# Side-chain substitutions in a minibinder against the Lon protease 2 proteolytic domain

Target, the proteolytic domain of Lon protease 2 from Hydrogenovibrio crunogenus: NQQMGTVTGLAWTSMGGATLTIEASRVHTLNRGFKLSGQLGDVMQESASIAYSYIASNLDKYKADPEFFDKAFVHLHVPDGATPKDGPSAGVTMATALLSLARNEAIKKPLAMTGELSLTGQVLPVGGIREKVIAARRVGIKELILPDENRKDYDELPDYLKEGMTLHFAKHFDDVAKLTFHI

Starting minibinder, 70 residues: HKTKEEEFKEVDELEKRYNKRLKEIAKVMYEKFKKKGKLKLFEYLKETLKELFKNLIESRREKVEEKFSQ

Here is the predicted structure of the unmutated complex.
């Protein structure tokens, strides 16, 4: 997906791995605000607030208007799905979507990502790496950003699941931003 | 098969969890914006997140009421 504000995430649910197309949009600029929609569990809602706060606090670092969120009513849509088994694994994805919106820049390439985002921008490990890789392959995505601490989980996968894949392992959101935008 | 009272108690606990989370987020944001001399922007963004959580809790209460009104 190469639309502004749109990022493909990877989730692990009771039905197996799935891709999630997360979309951030500016609804209007009449007042500031932040709205979530979709079938979000409580953990995902908290992750969205962390992503919002992290990006809003670091817009200047990522070369976006530092007052973007003060001037915009922003909507973050997270698609329907079962509650993820691995906690807040869409945090990095939501942050990337928000940054794409604030930069007015689509991500550079068709990739998918997963990772928990800390309050300070650390990319934390998640579960379900096997299921997430399978889900990405099912939809033809061959380039992934995974938490660096999940490298072992990926390396232990059977070779047929790794064939043709390009992997990026991230420790901090800085790594994700450099991979996904012209920074 | 939870009772109405049990479901509202869960929403109350979620609200407490969200208030605690907001305090944690605000602490980190405050330090970032203080260093930049932009505390007014910090206050606006904090209020935005406060409204987000308030609206999420209101939505959850409405769903409980709908569930037990049918």
């Amino acid at each position: 997906n190469q639309q502004m504000g749109t990022v493909t995430g990877l989730a692990w649910t009771s039905m197996g791995g799935a891709t999630l197309t997360i979309e951030a949009s500016r609804v209007h600029t009449l007042n500031r605000g932040f709205k979530l929609s979709g079938q979000l569990g409580d953990v995902m809602q908290e992750s969205a607030s962390i992503a919002y706060s992290y990006i809003a606090s670091n817009l200047d670092k990522y070369k976006a208007d530092p007052e973007f969120f003060d001037k915009a009513f922003v909507h973050l849509h997270v698609p329907d799905g079962a509650t993820p088994k691995d906690g807040p694994s869409a945090g990095v994805t939501m942050a990337t979507a928000l940054l794409s919106l604030a930069r007015n820049e689509a991500i550079k390439k068709p990739l998918a990502m997963t990772g928990e985002l800390s309050l300070t921008g650390q990319v934390l490990p998640v579960g379900g790496i096997r299921e997430k890789v399978i889900a990405a392959r099912r939809v033809g995505i061959k380039e992934l950003i995974l938490p660096d601490e999940n490298r072992k989980d990926y390396d232990e996968l059977p070779d047929y699941l790794k064939e043709g894949m390009t992997l990026h392992f991230a420790k901090h959101f800085d790594d994700v931003a450099k991979l996904t935008f012209h920074i | 098969h939870k009772t109405k009272e049990e479901e509202f108690k869960e929403v109350d606990e979620l609200e407490k969890r969200y208030n605690k989370r907001l305090k944690e987020i605000a602490k980190v944001m405050y330090e970032k914006f203080k260093k930049k001399g932009k505390l007014k922007l910090f206050e606006y963004l904090k209020e935005t997140l406060k409204e987000l959580f308030k609206n999420l809790i209101e939505s959850r209460r409405e769903k409980v009421e709908e569930k037990f009104s049918q």

The site centres on a target helix that is acidic at one end (Asp42, Glu46) and continues through the small Ser49, Ser53 and Ser57. Binder helix 1 follows it and reaches target Leu119. Binder helix 2 runs back alongside, covering target Tyr52, a strand bearing Phe34 and Leu36, and a charged edge formed by Arg32 and Asp70.

All structures and binding effects here, however plausible, are computed predictions rather than measurements. Each design is made from and compared with the reference, the best sequence so far, which is initially the starting minibinder.

## Design 1: Y18K

Binder Tyr18, in helix 1, hydrogen-bonds to target Gln45 and lies against Glu46. Lysine here is expected to reduce affinity sharply. No reliable complex emerges, so the reason is an inference: the broad ring probably offers more than a flexible positive charge does, even beside acidic residues.

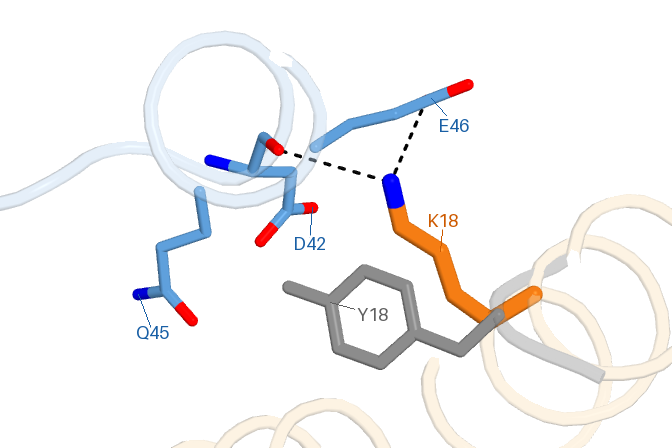
Y18K near target Asp42, Gln45 and Glu46, with the old side chain gray, the new one orange and target residues blue. Here and below, any dashes link polar atoms that lie close in one sampled model; some don't hold up in repeat predictions, and the text doesn't count them.

## Design 2: R17K, F33Y, L56Y

Binder Arg17 forms a salt bridge with target Glu46, while Phe33 touches target Ser57 and Leu56 touches target Gln45. Together the substitutions are expected to reduce affinity greatly. Although the first two are chemically conservative, the binder's placement becomes uncertain, and no single change can be blamed.

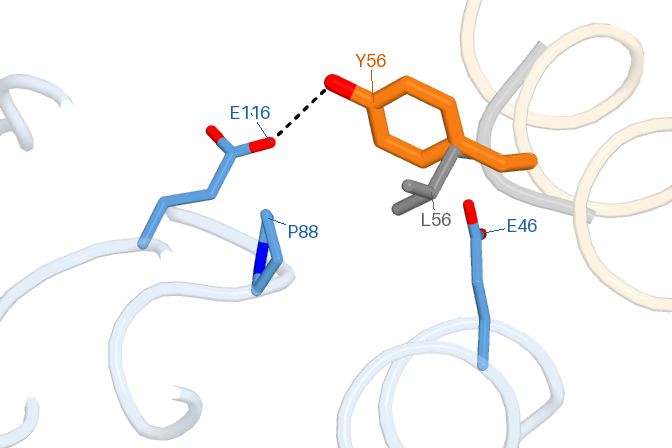
L56Y with target Glu46, Pro88 and Glu116, the old binder laid onto the new pose.

## Design 3: L14D, Y18K, F33R

Along binder helix 1, Leu14 meets target Asp42, Tyr18 meets target Gln45 and Glu46, and Phe33 meets target Ser57. A large reduction in affinity is expected, with no dependable binding mode. Y18K did this alone and may suffice again, though an aspartate near target Asp42 could add repulsion.

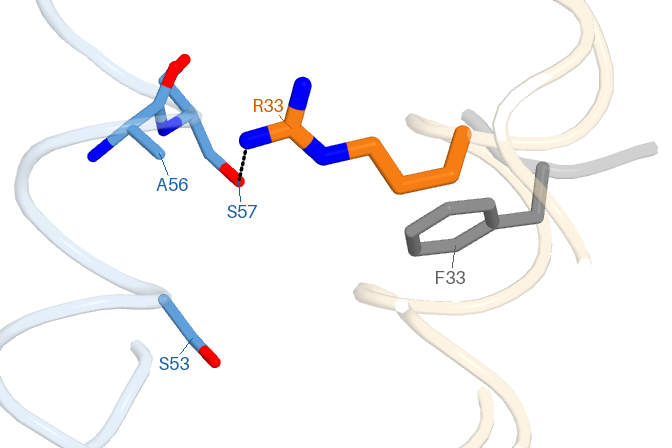
F33R with target Ser53, Ala56 and Ser57, the old binder superposed on the new pose.

## Design 4: R21K

Binder Arg21, in helix 1, pairs with target Glu46 and rests on Ile50. The substitution is expected to reduce affinity severely, and it leaves the pose unresolved. Lysine keeps the charge, which suggests that arginine's reach or flat guanidinium group matters here.

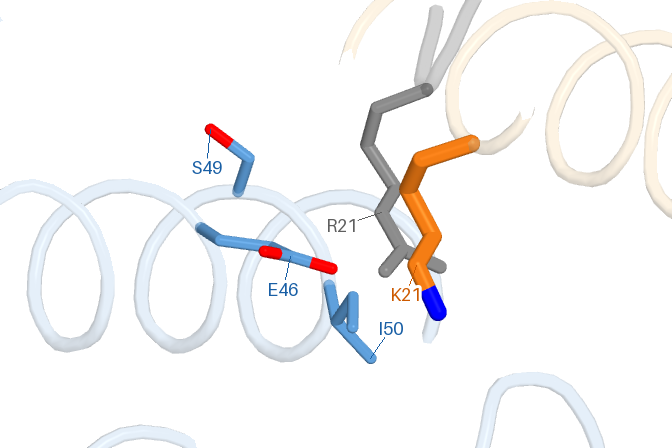
R21K beside target Glu46, Ser49 and Ile50.

## Design 5: Y18D, L52K, R60E

Binder Tyr18 contacts target Gln45 and Glu46, Leu52 covers target Phe34 and Leu36, and Arg60 pairs with target Asp42. This combination is expected to reduce affinity steeply and yields no trustworthy complex. Two new acids near acidic target residues and a charge on a hydrophobic patch are all plausible causes.

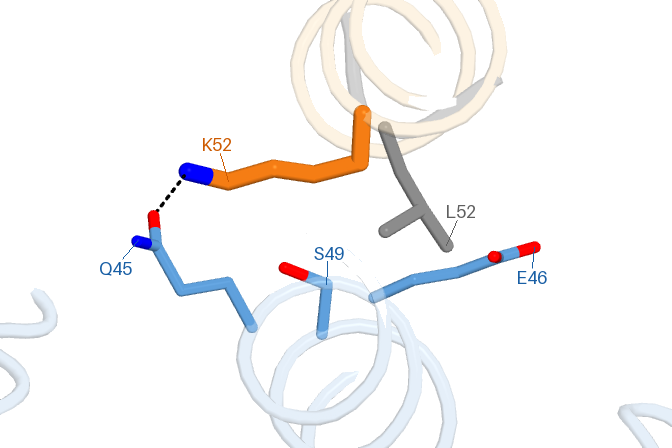
L52K with target Gln45, Glu46 and Ser49, the old binder overlaid on the new pose.

## Design 6: R17N, Y44D, L49Q

Binder Arg17 pairs with target Glu46, Tyr44 leans on target Arg32, and Leu49 sits against target Ser49 and Tyr52. Expected affinity falls far below the reference, and the binder finds no convincing placement. A lost salt bridge or a polar amide in the central packing could contribute, but the effects cannot be separated.

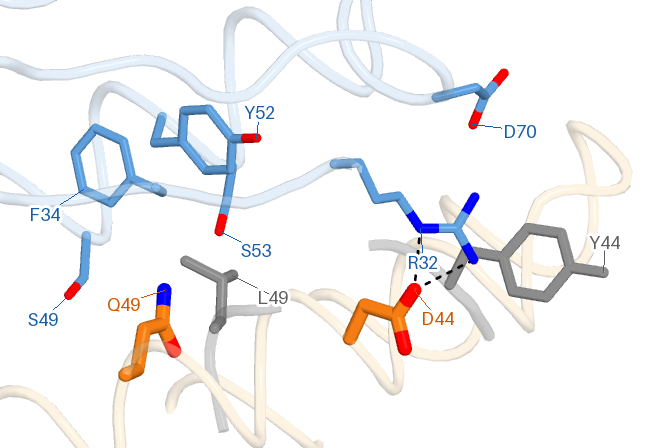
L49Q and Y44D among target Arg32, Phe34, Ser49, Tyr52, Ser53 and Asp70.

## Design 7: R60H

Binder Arg60, late in helix 2, makes a salt bridge to target Asp42. Histidine is expected to leave affinity about unchanged, so the starting sequence remains the reference. The new ring hydrogen-bonds to the same aspartate, suggesting that a full charge is dispensable here.

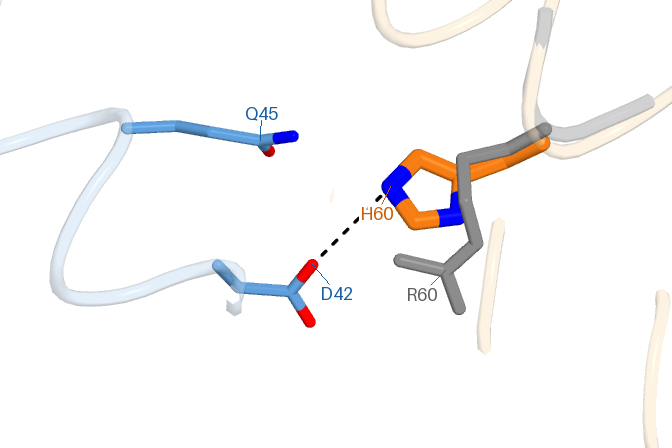
R60H beside target Asp42 and Gln45.

## Design 8: L14V, F33L, Y44R

Binder Leu14, Phe33 and Tyr44 touch target Asp42, Ser57 and Arg32, respectively. The set is expected to enhance affinity, and all three substitutions enter the reference.

Val14 and Leu33 keep the same partners. Arg44 adds a salt bridge to target Asp70 while staying against the like-charged Arg32. Elsewhere, binder Lys36 gains packing with target Asp60, and binder Leu45 with target Ala56. The new bridge may help, but its share is not isolated.

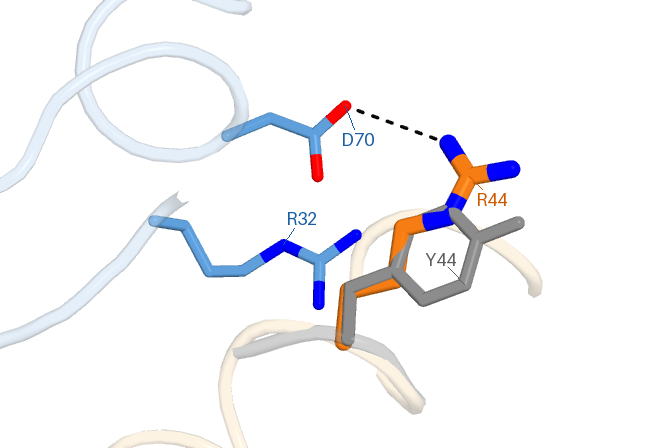
Y44R with target Arg32 and Asp70.

## Design 9: L52F

Binder Leu52, in helix 2, lies over Phe34 and Leu36 of the target strand. Phenylalanine is expected to enhance affinity slightly and is carried forward. It keeps both contacts and also reaches target Ser49, probably filling the space between strand and helix more fully. Binder Tyr18 meanwhile loses its hydrogen bond to target Gln45.

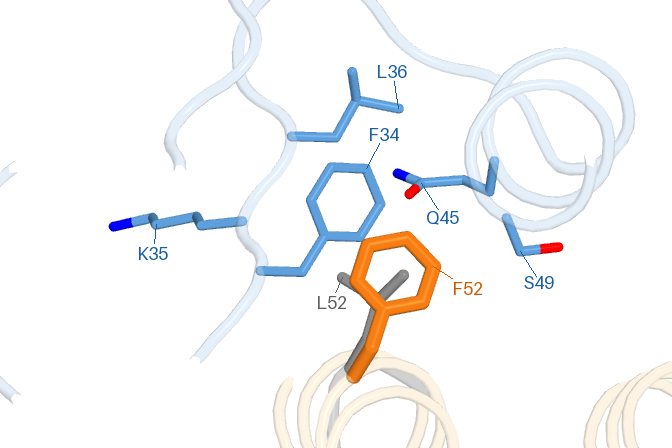
L52F among target Phe34, Lys35, Leu36, Gln45 and Ser49.

## Design 10: L56S

Binder Leu56 rests against target Gln45. Little change in affinity is expected from serine, and the reference keeps leucine. Ser56 hydrogen-bonds to that glutamine, so a polar contact may compensate for lost packing, although nearby contacts also shift.

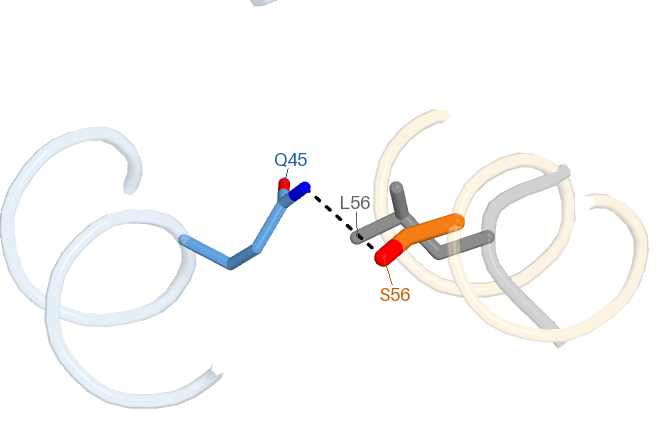
L56S next to target Gln45.

## Design 11: R17H

Binder Arg17 lies along target Glu46 and forms a salt bridge with it. Predicted affinity holds roughly steady with histidine, which is not adopted. His17 still touches the glutamate and hydrogen-bonds to it, apparently an adequate replacement for the ion pair.

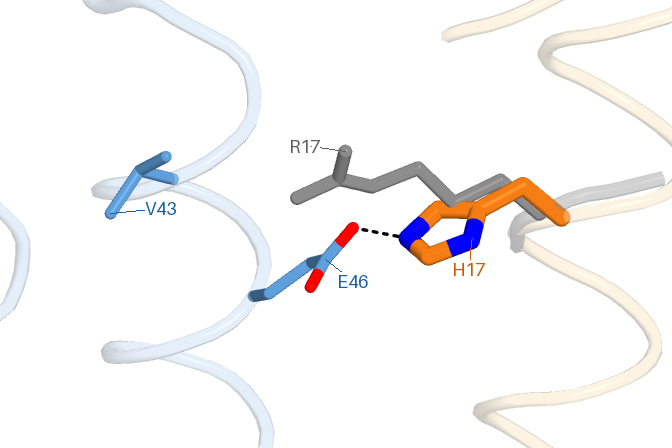
R17H near target Val43 and Glu46.

## Design 12: T48Y

In the reference, binder Thr48 hydrogen-bonds to target Arg32 and nestles against Gly33, Phe34 and Tyr52. Tyrosine is expected to reduce affinity drastically. No credible pose remains to inspect, but the ring is probably too large for a place where helix 2 runs close to the target strand.

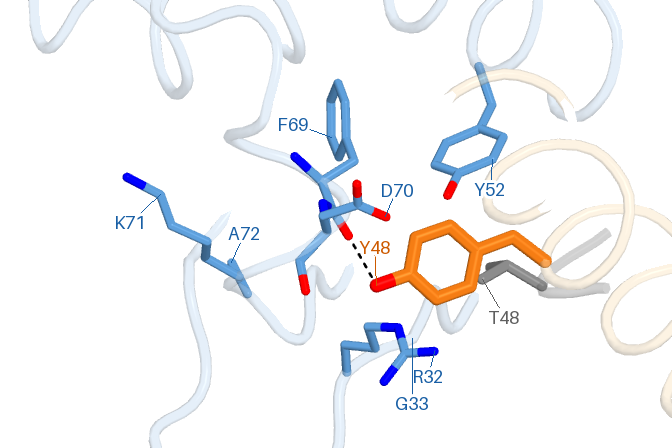
T48Y with target Arg32, Gly33, Tyr52, Phe69 and Asp70.

## Design 13: V28L, L33T, K36R

Binder Val28 touches target Leu119, and Leu33 touches target Ser57. Binder Lys36 bonds to that serine's backbone and pairs with target Asp60. These substitutions are expected to reduce affinity substantially.

Leu28 keeps its partner and Arg36 keeps both polar links, but Thr33 makes no lasting contact. Binder Ile25 also loses target Leu119. Looser seating of helix 1 is a possible reason, though the responsible substitution is unclear.

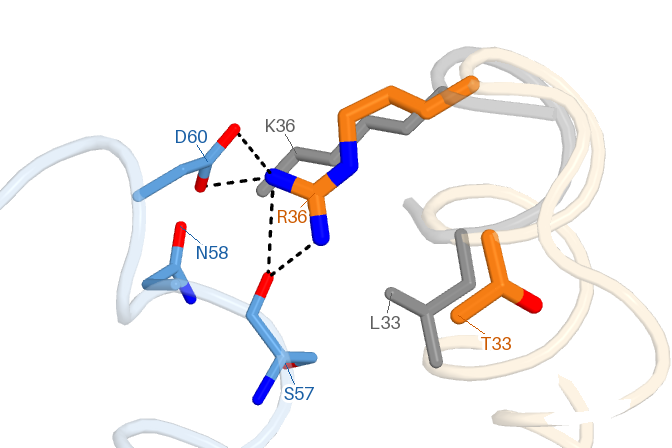
K36R and L33T beside target Ser57, Asn58 and Asp60.

## Design 14: K32V, R44H, F52Y

Binder Lys32 touches target Ser57, bonds to Asn58 and sits near the like-charged Lys61. Binder Arg44 spans target Arg32 and Asp70, while Phe52 covers target Phe34, Leu36 and Ser49. Affinity is expected to stay much the same, and the reference stands.

Val32 retains only the serine contact, His44 hydrogen-bonds to both its partners, and binder Tyr52 adds a bond to the backbone of target Gln45. Gains and losses may cancel.

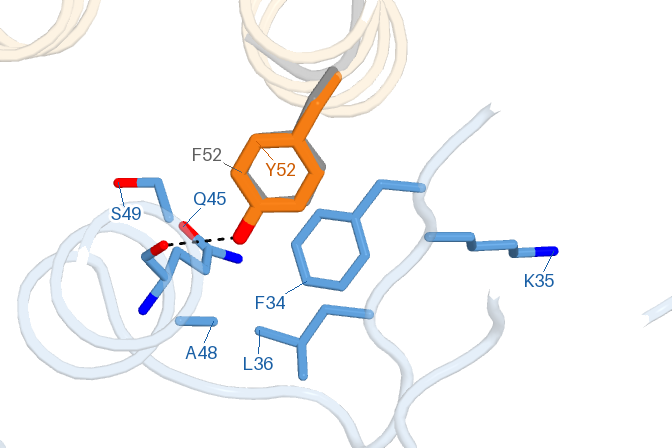
F52Y among target Phe34, Leu36, Gln45, Ala48 and Ser49.

## Design 15: Y18F

Binder Tyr18 now lies against target Asp42 and Glu46, hydrogen-bonding to the former. A slight enhancement of affinity is expected, and Phe18 joins the reference. The ring keeps both packing contacts without the hydroxyl, suggesting that the ring itself is what lysine failed to replace. Binder Arg60 trades its bridge to target Asp42 for a hydrogen bond to Gln45. The contacts do not clearly explain the small gain.

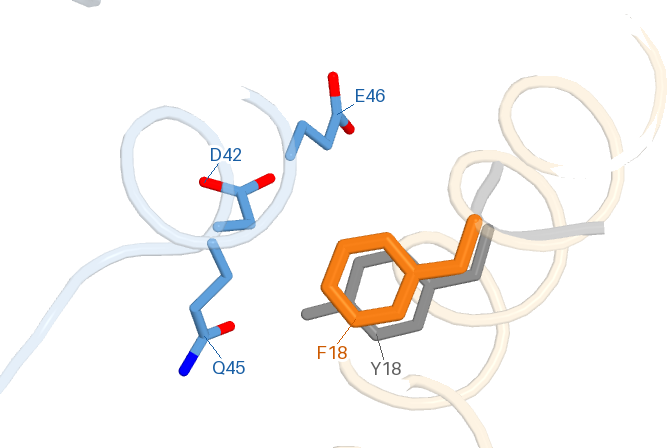
Y18F beside target Asp42, Gln45 and Glu46.

## Design 16: L41H

Binder Leu41, early in helix 2, touches target Asp70. Histidine is expected to have little effect on affinity and is not kept. It hydrogen-bonds to target Asp70 and reaches Glu67, but binder Arg44 loses its salt bridge, perhaps because the two side chains compete for one aspartate.

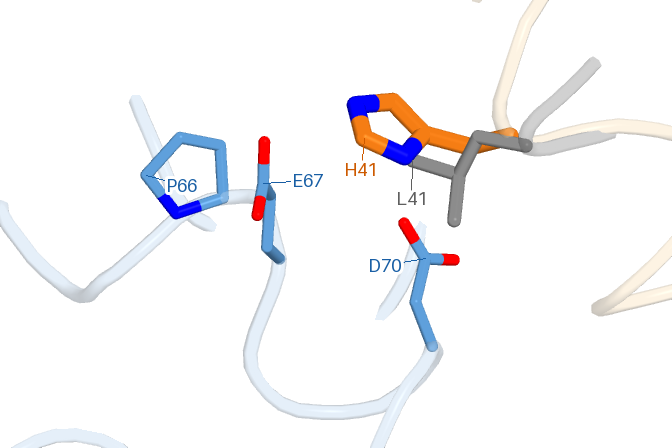
L41H near target Pro66, Glu67 and Asp70.

## Design 17: L41R, K46L, L56N

Binder Leu41 meets target Asp70, Leu56 meets target Gln45, and Lys46 has no persistent target partner. Expected affinity is about level with the reference, which is retained.

Arg41 pairs with target Asp70 and bonds to the Pro66 backbone, Asn56 stays against the glutamine, and Leu46 remains unengaged. Losses elsewhere, including the bridge from binder Arg21 to target Glu46, may offset the additions.

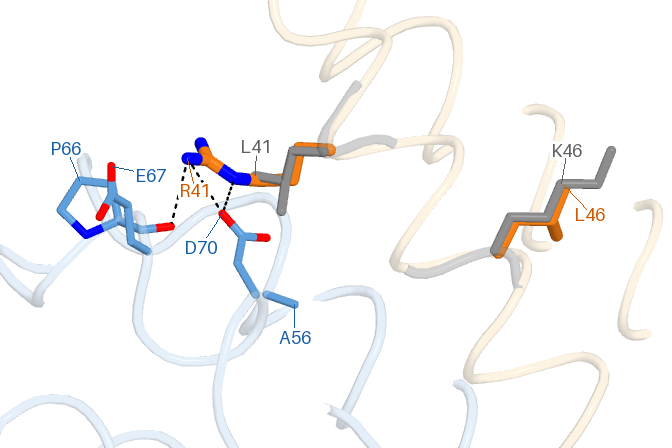
L41R and K46L with target Ala56, Pro66, Glu67 and Asp70.

## Design 18: K36R, R44K, F52I

Binder Lys36 engages target Ser57 and Asp60, Arg44 engages target Arg32 and Asp70, and Phe52 covers target Phe34, Leu36 and Ser49. The combination is expected to reduce affinity greatly.

Arg36 and Lys44 preserve their salt bridges, whereas Ile52 reaches only target Phe34, and helix 1 loses bridges to target Asp42 and Glu46. Poorer filling by the branched isoleucine is a plausible cause. However, K36R also appears in design 13 and cannot be excluded.

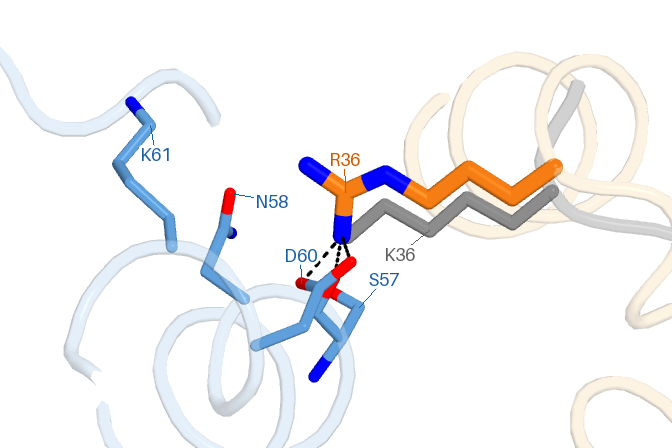
K36R beside target Ser57, Asn58, Asp60 and Lys61.

## The resulting sequence: L14V, Y18F, F33L, Y44R, L52F

Design 15 is the best overall, with predicted affinity far above that of the start: HKTKEEEFKEVDEVEKRFNKRLKEIAKVMYEKLKKKGKLKLFERLKETLKEFFKNLIESRREKVEEKFSQ

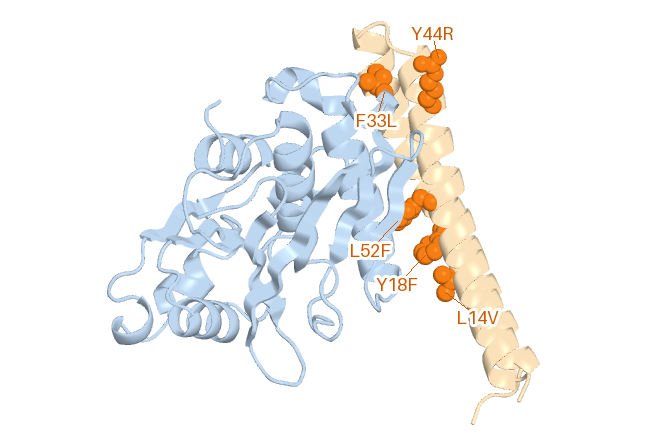
The whole final complex, with the target pale blue, the binder pale orange and side chains that differ from the start as orange spheres.

## What this target wants from a binder

On binder helix 1, the predictions favor an aromatic ring at 18, with phenylalanine slightly ahead of tyrosine, and arginine at 21, both against target Glu46. On helix 2, they favor compact threonine at 48 and an aromatic ring at 52 over target Phe34 and Leu36. Binder Ile25, Met29, Leu45, Leu49 and Phe53 complete the modelled hydrophobic core, though none is varied alone. Val14, Leu33 and Arg44 are favored as a group.

The edges appear more permissive. Binder positions 17, 41 and 60 accept histidine and 56 accepts serine, but their new hydrogen bonds bring no clear predicted gain.

The predictions argue against lysine at binder position 18 or 21 and a bulky ring at 48. Evidence against lysine or isoleucine at 52, glutamine at 49, polar residues at 33, arginine at 36 and acids facing target Asp42 or Glu46 is less direct, since it comes only from combined substitutions.